Our starting design is a small two-helix binder, and its target is the Mu-like prophage protein gp16 from Gammaproteobacteria.

Target sequence: MTATNPNPRRSLITKIHIARTQLGMDDESYRANLAHYGNGKTSSTDMTIPELETVLEAFKKLGFKPVKKPGKGRLSPSSKQGPQDERSAIRAIWIFMHRAGFINDGSETALNSWVQRMTAQQNGGAGINEVQWLRGEDAAKTLNSLKRWARRCLFEDLKKRGYEPHPQDSYAYLLKRWERINGAML

Starting binder: QLSEEERERLFKKYKNLKKDAEEIQEILEDMLQNRDDDDYDDDQDFQELIEIMMQLQKEIELIEELFEQ

Backbone model:
């Protein structure tokens, strides 16, 4: 019975955002429902866990049906490549992900925060505070982590659009397909 | 050419959308950090959250363009 959901708050928030989409709520209706069930709060960010539970139950009564999928497969690792500078590649991918709509904030400040968290988790310490200070294996690991994230986003978007990407397709191949379809130059 | 009332309404919507986007990004980052490669696949929630994020960014961009008129 222990720790069946180590982050119940994020699980609730995730379902609420998905439920809004499945129920077809426009922004005004969504904010009105949040305020009604969440003690006047118009953002799930500001809610307590009991408030989030109340909102989700209300959305279930409106017809939201949570869907569970079993896990399978895995991402292919990106092939090693001799880029000119891992830090420059990290910045370019970060900017691309923001322009593509995969992440909220494309700024250097946001990138540095992510780098610090990623390297802290990988190394069990304080982390590296800025992308410009990445060296050696830390730079390579960080670049690979970002490529994996970007690859997953590209894969899921292509899949959603019906293009049936292969689970073993590389980041570079998926990016090329994605750009051709979207006509975007990043 | 937005009226003052319309501009204030859109700015409130913009702030709410930015809050939602920031929250969803934190969830996406956590989903990626807390998965090993073998547990990676087929998280329907990840797929749906990415779609939601892309829609949010399109709405945010549209509002930003309207403010420039």

Every structure and outcome here is computed, and none has been checked by experiment.

Both binder helices lie against the target's helix running from Arg10 to Thr21. On the first, Lys19, Asp20 and Asp30 form salt bridges with the target's Asp46, Arg31 and Arg10, while Glu23 hydrogen bonds to its His17, Ser44 and Thr45. The second brings Leu49 and Ile52 against the target's Thr14 and Ile18, and also reaches its Phe102 and Cys153.

Each step swaps several binder residues in the parent sequence, the best design so far. Only an improved variant replaces that parent.

## Step 1: Mid-chain

If we introduce Ile27 to Pro, Asp30 to Pro, Arg35 to Gln and Asp41 to Lys, what we see is looser predicted binding. The binder sits differently, and Pro30 still touches the target's Arg10 but loses the salt bridge. Proline lacks a backbone amide hydrogen, so two in one helix may outweigh any relief from removing Arg35's charge beside the target's Arg152.

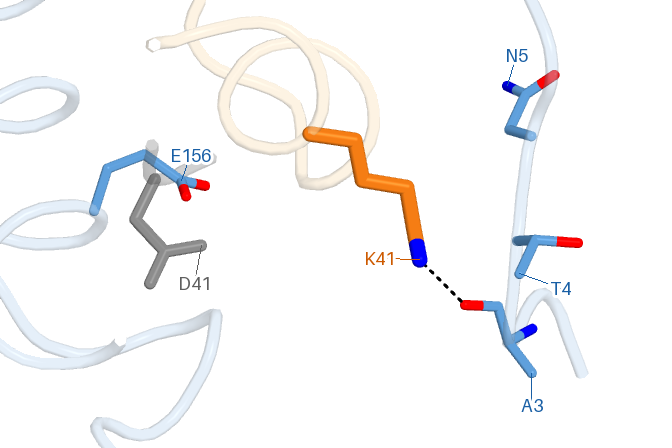
Asp41 to Lys, overlaid on the new pose, with the old side chain gray, the new orange, and target Ala3, Thr4, Asn5 and Glu156 blue. Only one of the repeated predictions is pictured each time, with dashes for its possible hydrogen bonds; the text follows the consensus of the predictions, so the two can differ.

## Step 2: Both helices

Swapped into the parent sequence, Ile24 to Tyr, Leu32 to Gln and Gln57 to Lys sharply impair predicted binding. The binder has no reliable placement. The original residues touched the target's His17, Trp149 and Asn104, respectively, and we cannot tell which change matters most.

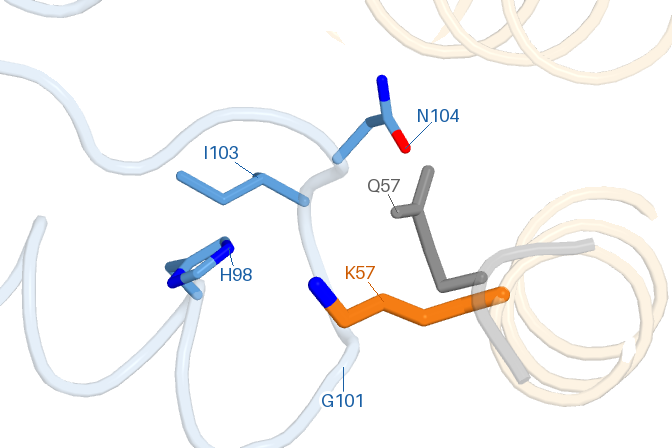
Gln57 to Lys, with target His98, Gly101, Ile103 and Asn104.

## Step 3: The first helix

Honestly, the mutant with Lys19 to Leu, Ile24 to Tyr and Asn34 to Leu looks like a big step backward in the prediction. Its position is uncertain. Leucine cannot keep Lys19's salt bridge to the target's Asp46, and tyrosine may be too bulky beside the target's His17.

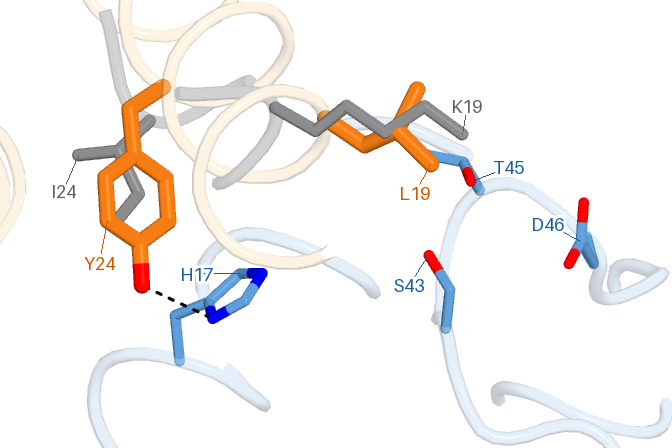
Lys19 to Leu and Ile24 to Tyr, with target His17, Ser43, Thr45 and Asp46.

## Step 4: Close neighbors

With Lys19 to Val, Asp20 to Glu and Ile24 to Val, we see much looser predicted binding. No dependable pose emerges. Two swaps seem conservative, but side-chain length may matter around the target's His17, and valine gives up the charge facing its Asp46.

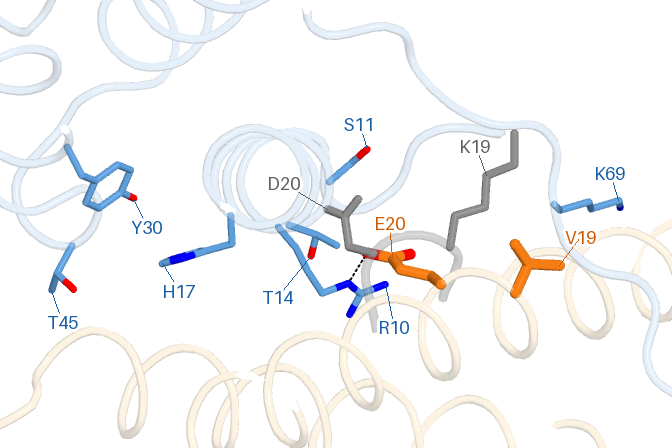
Asp20 to Glu and Lys19 to Val, with target Thr14, His17, Tyr30 and Thr45.

## Step 5: Positions 21, 23 and 46

Together, Ala21 to Pro, Glu23 to Ser and Phe46 to Met greatly weaken modelled binding. We get no trustworthy pose. Serine is probably too short for Glu23's hydrogen bonds to the target's His17, Ser44 and Thr45, and proline may disturb the helix.

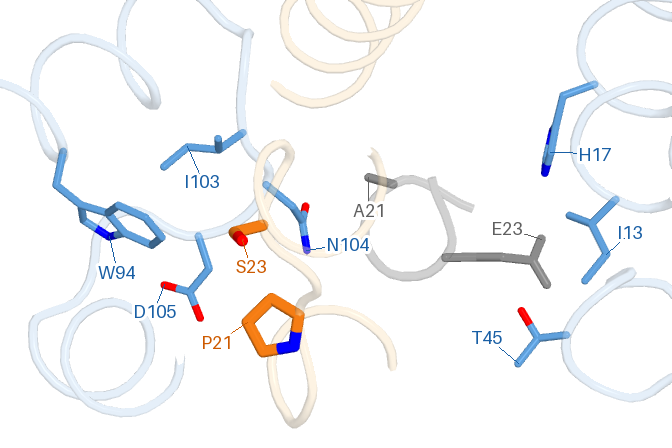
Glu23 to Ser and Ala21 to Pro on the earlier pose, with target Ile13, His17, Thr45 and Asn104.

## Step 6: The second helix

The mutant carrying Asp41 to Glu, Asp42 to Glu and Met54 to Arg looks like a predicted improvement. The pose shifts. Asp41 only grazed the target, whereas the longer Glu41 forms a salt bridge with its Lys15. Glu42 has no stable partner, and position 54 leaves the target's Phe102 patch. The bridge plausibly helps, and all three swaps enter the parent sequence.

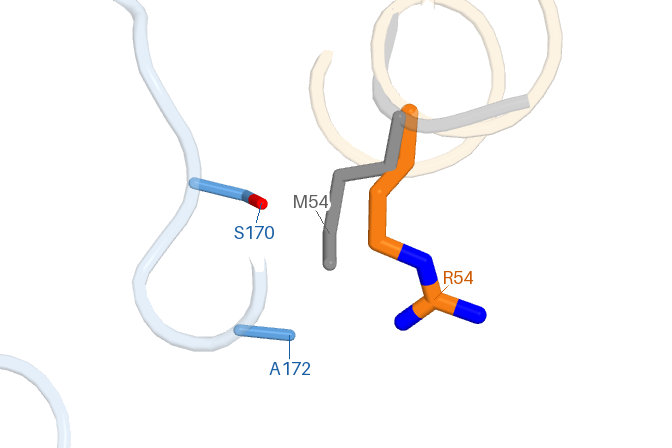
Met54 to Arg, overlaid on the new pose, with target Ser170 and Ala172.

## Step 7: Positions 44 to 54

If we introduce Gln44 to Arg, Glu48 to Met, Leu49 to Lys and Arg54 to Leu, predicted binding becomes far looser. The placement is unresolved. Glu48 and Leu49 rested against the target's Ile18 and Thr14, and adding positive charge near its Lys15 may be unfavorable.

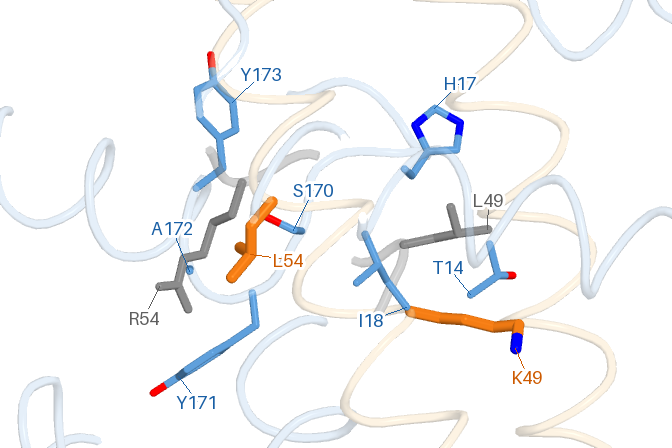
Arg54 to Leu and Leu49 to Lys, with target Thr14, His17, Ile18 and Tyr171.

## Step 8: Positions 20, 24 and 41

Placed in the parent sequence, Asp20 to Pro, Ile24 to Val and Glu41 to Lys severely impair predicted binding. The model cannot settle on a pose. The acids that paired with the target's Arg31 and Lys15 are both gone, which likely contributes.

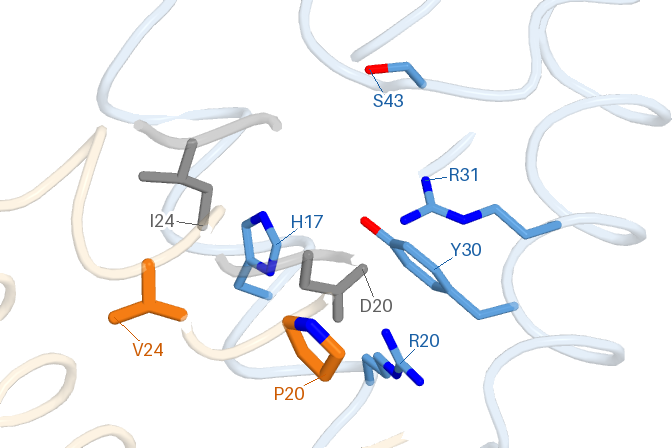
Asp20 to Pro and Ile24 to Val, with target His17, Arg20 and Arg31.

## Step 9: Valine and aromatics

The Asp20 to Val, Ile27 to Phe and Leu49 to Tyr mutant looks like a major computed setback. Its pose is unreliable. Valine cannot pair with the target's Arg31, and the rings may crowd its Ile13 and Thr14.

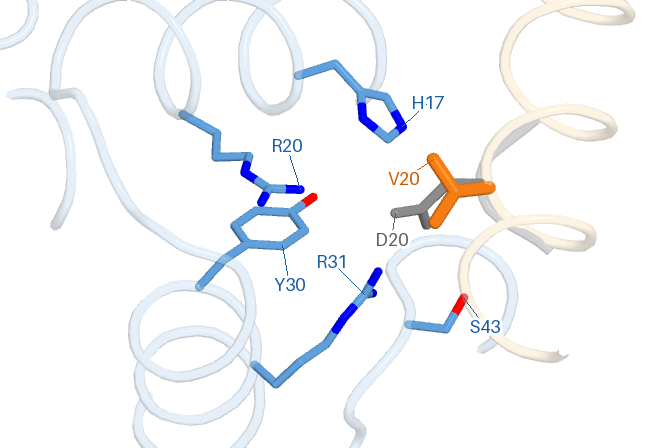
Asp20 to Val on the earlier pose, with target His17, Arg20 and Arg31.

## Step 10: Similar side chains

With Asp20 to Asn, Glu41 to Asp and Glu48 to Asp, we see much looser predicted binding. The binder sits differently. Asn20 offers the target's Arg31 a hydrogen bond in place of a salt bridge, Asp41 loses the target's Lys15, and Asp48 still touches its Ile18. Both charge and reach seem to count.

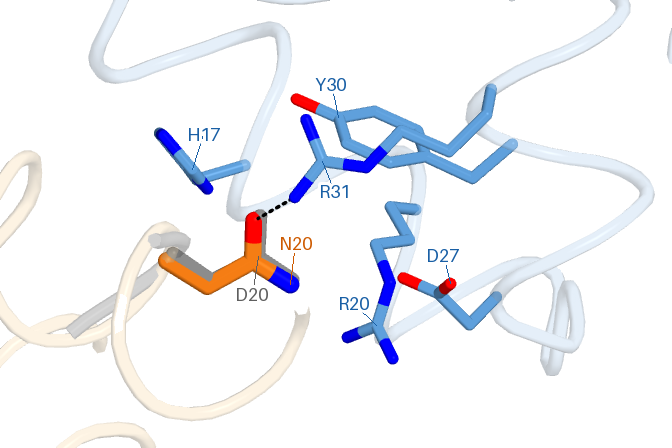
Asp20 to Asn, overlaid on the new pose, with target His17, Arg20 and Arg31.

## Step 11: Neutral replacements

Swapping Lys19 to Thr, Arg35 to Gln and Glu61 to Leu strongly impairs predicted binding. Lys19 lay along the target's Ser43 and Thr45 and paired with its Asp46, while Thr19 merely brushes the first two. The shifted pose gains contacts elsewhere, but positions 35 and 61 had no stable partners to lose, so lysine's loss is the likeliest cause.

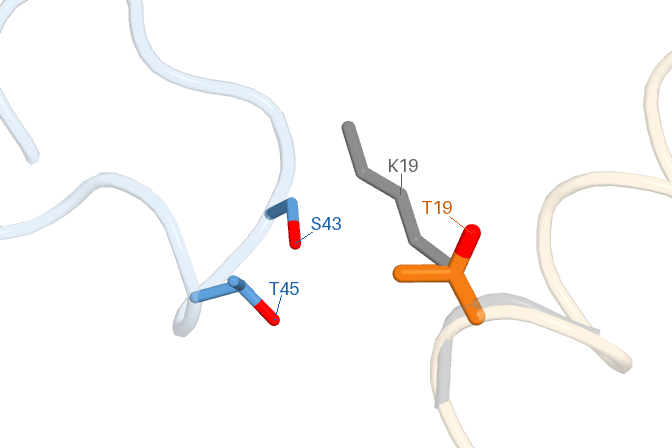
Lys19 to Thr, overlaid on the new pose, with target Ser43 and Thr45.

## Step 12: Three acids

Frankly, the mutant with Asp20 to Asn, Glu23 to Arg and Glu41 to Tyr looks far worse in the prediction. No credible pose appears. The acids facing the target's Arg31 and Lys15 vanish, and arginine is poorly suited to accepting the hydrogen bonds that Glu23 did.

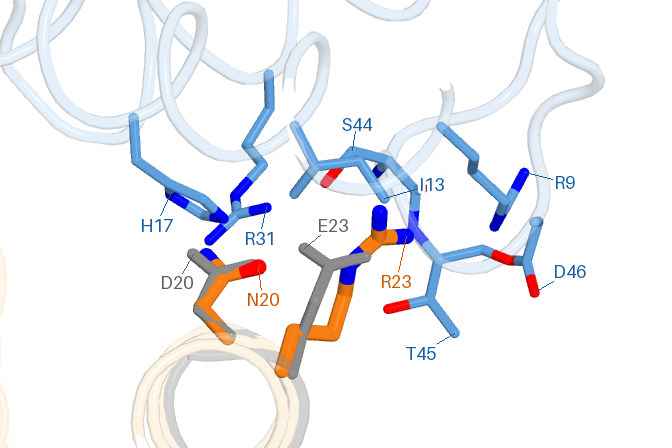
Glu23 to Arg and Asp20 to Asn on the earlier pose, with target His17, Arg31, Ser44 and Thr45.

## Step 13: Larger side chains

If we introduce Asn16 to His, Asp45 to Glu, Gln47 to Tyr and Gln57 to Arg, we see tighter predicted binding. In a shifted pose, His16 keeps contact with the target's Arg31 and adds a hydrogen bond to its Thr42, which may explain the gain. Glu45 preserves the salt bridge to the target's Lys15, while Tyr47 and Arg57 find no lasting partners. All four are carried forward.

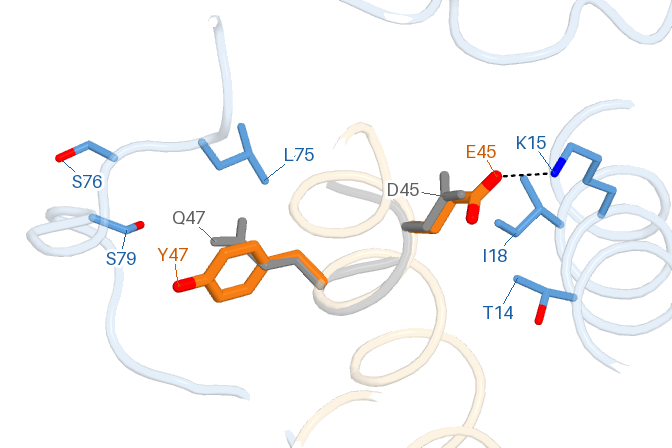
Asp45 to Glu and Gln47 to Tyr, overlaid on the new pose, with target Thr14, Lys15, Ile18 and Ser76.

## Step 14: The turn and position 58

Swapped into the parent sequence, Asp37 to Glu, Asp38 to Leu and Lys58 to Ile boost predicted binding. Their own contacts hardly explain it, since only Leu38 even grazes the target. The benefit may come from the shifted pose, where the binder's Met31, Leu32 and Gln44 meet the target's Arg10, Glu179 and Arg99, respectively. This becomes the parent sequence.

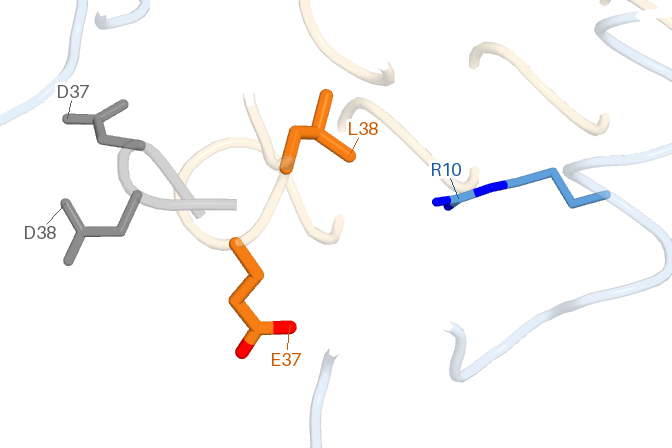
Asp38 to Leu and Asp37 to Glu, overlaid on the new pose, with target Arg10.

## Step 15: Keeping the charges

The Asp20 to Glu, Arg35 to Lys and Asp36 to Glu mutant looks like a large step backward in modelled binding. Glu20 trades the target's Arg31 for its Arg20 and approaches its negative Asp27. Lys35 loses the salt bridge Arg35 now makes with the target's Glu179, and the binder's His16 and Glu23 each lose a hydrogen bond. Matching charge is apparently insufficient without matching geometry.

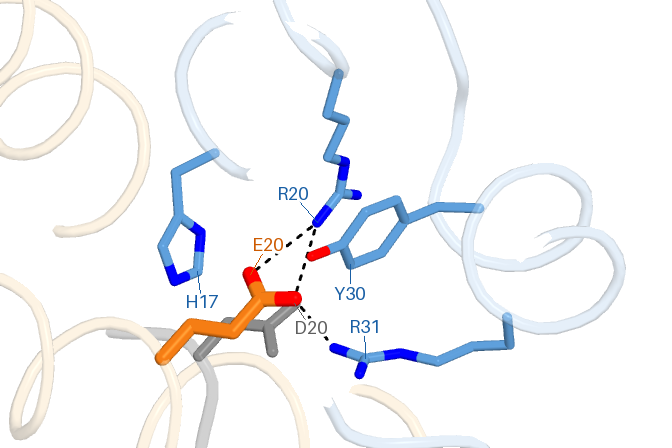
Asp20 to Glu, with target His17, Arg20, Tyr30 and Arg31.

## Step 16: Along the first helix

With His16 to Tyr, Leu28 to Pro and Arg35 to Leu, we see far looser predicted binding. Tyr16 keeps histidine's contacts, so suspicion falls elsewhere. As the pose shifts, Pro28 loses the target's Gly183 and may bend the helix, while Leu35 gives up the salt bridge to the target's Glu179.

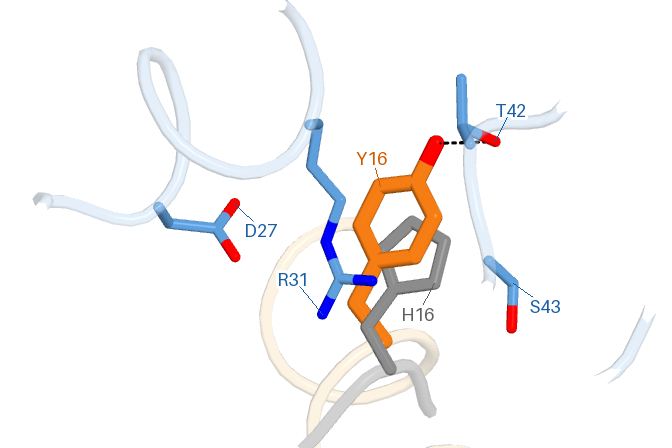
His16 to Tyr, with target Asp27, Arg31, Thr42 and Ser43.

## Step 17: Across the interface

Together, Glu23 to Tyr, Glu42 to Arg, Ile50 to Leu and Ile52 to Ser impair predicted binding. Tyr23 touches the target's Ile13 and Thr45 without glutamate's hydrogen bonds, and Arg42 loses the salt bridge Glu42 now makes with the target's Arg10. The pose shifts, and Ser52's new hydrogen bonds to the target's His17 backbone and Thr21 apparently cannot compensate.

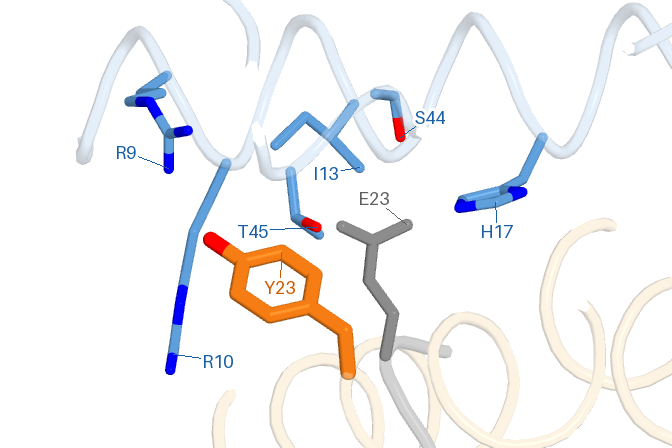
Glu23 to Tyr, with target Ile13, His17, Ser44 and Thr45.

## Step 18: Hydrophobic replacements

The mutant with Lys13 to Ile, Tyr40 to Leu and Glu41 to Met looks like a predicted step backward. In a shifted pose, Met41 nestles against the target's Ile93, Phe96 and Leu175 but abandons its Lys15. Leu40 loses tyrosine's contacts with the target's Lys69, Pro70 and Arg74. The new hydrophobic contacts seem not to repay those losses.

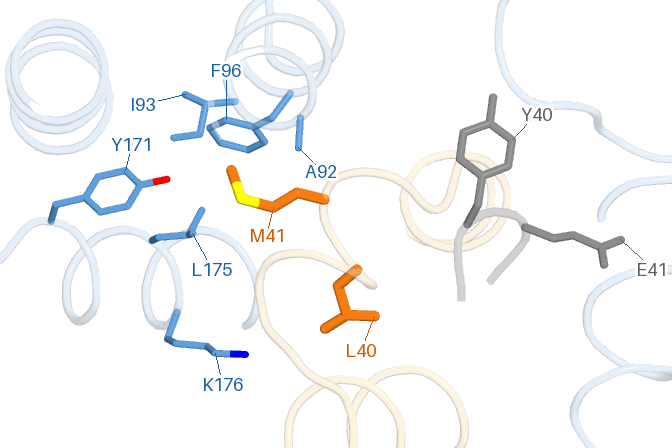
Glu41 to Met and Tyr40 to Leu, overlaid on the new pose, with target Ile93, Phe96, Leu175 and Lys176.

## What the target wants

The best design comes from step 14 and retains the swaps from steps 6 and 13. It is predicted to bind far better than the start, with a confidently modelled interface.

Final binder: QLSEEERERLFKKYKHLKKDAEEIQEILEDMLQNRDELDYEEDQEFYELIEIMRQLRIEIELIEELFEQ

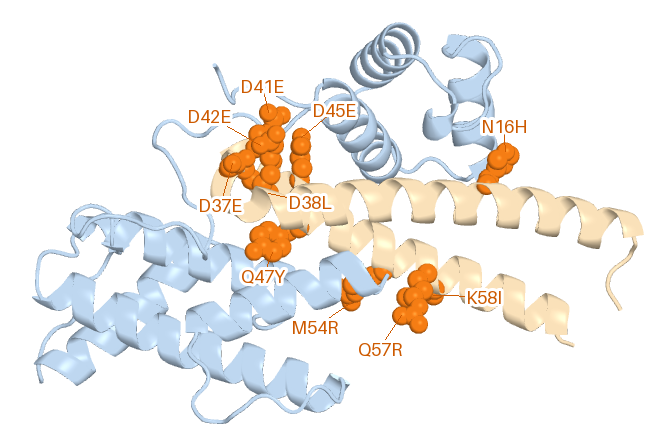
The final complex, with the target pale blue, the binder pale orange, and side chains that differ from the start as orange spheres.

Since swaps always came in groups, each position's role is an inference. On the binder's first helix, the predictions favor a long positive Lys19 for the target's Asp46, a short acidic Asp20 for its Arg31, and Glu23 for hydrogen bonds to its His17, Ser44 and Thr45. His16 adds a hydrogen bond to the target's Thr42, and Arg35 pairs with its Glu179.

They also favor acids at binder positions 30 and 42 for the target's Arg10, and at 41 and 45 for its Lys15, with glutamate's reach at 41. Aliphatic side chains at 24, 27, 49 and 52 cover the target from Ile13 to Thr21, while the binder's Tyr40 lies against the target's Pro70 loop and Tyr47 against its Phe96.

The predictions argue against prolines in the first helix, resizing Ile24, removing or reversing paired charges, and assuming that similar side chains are interchangeable.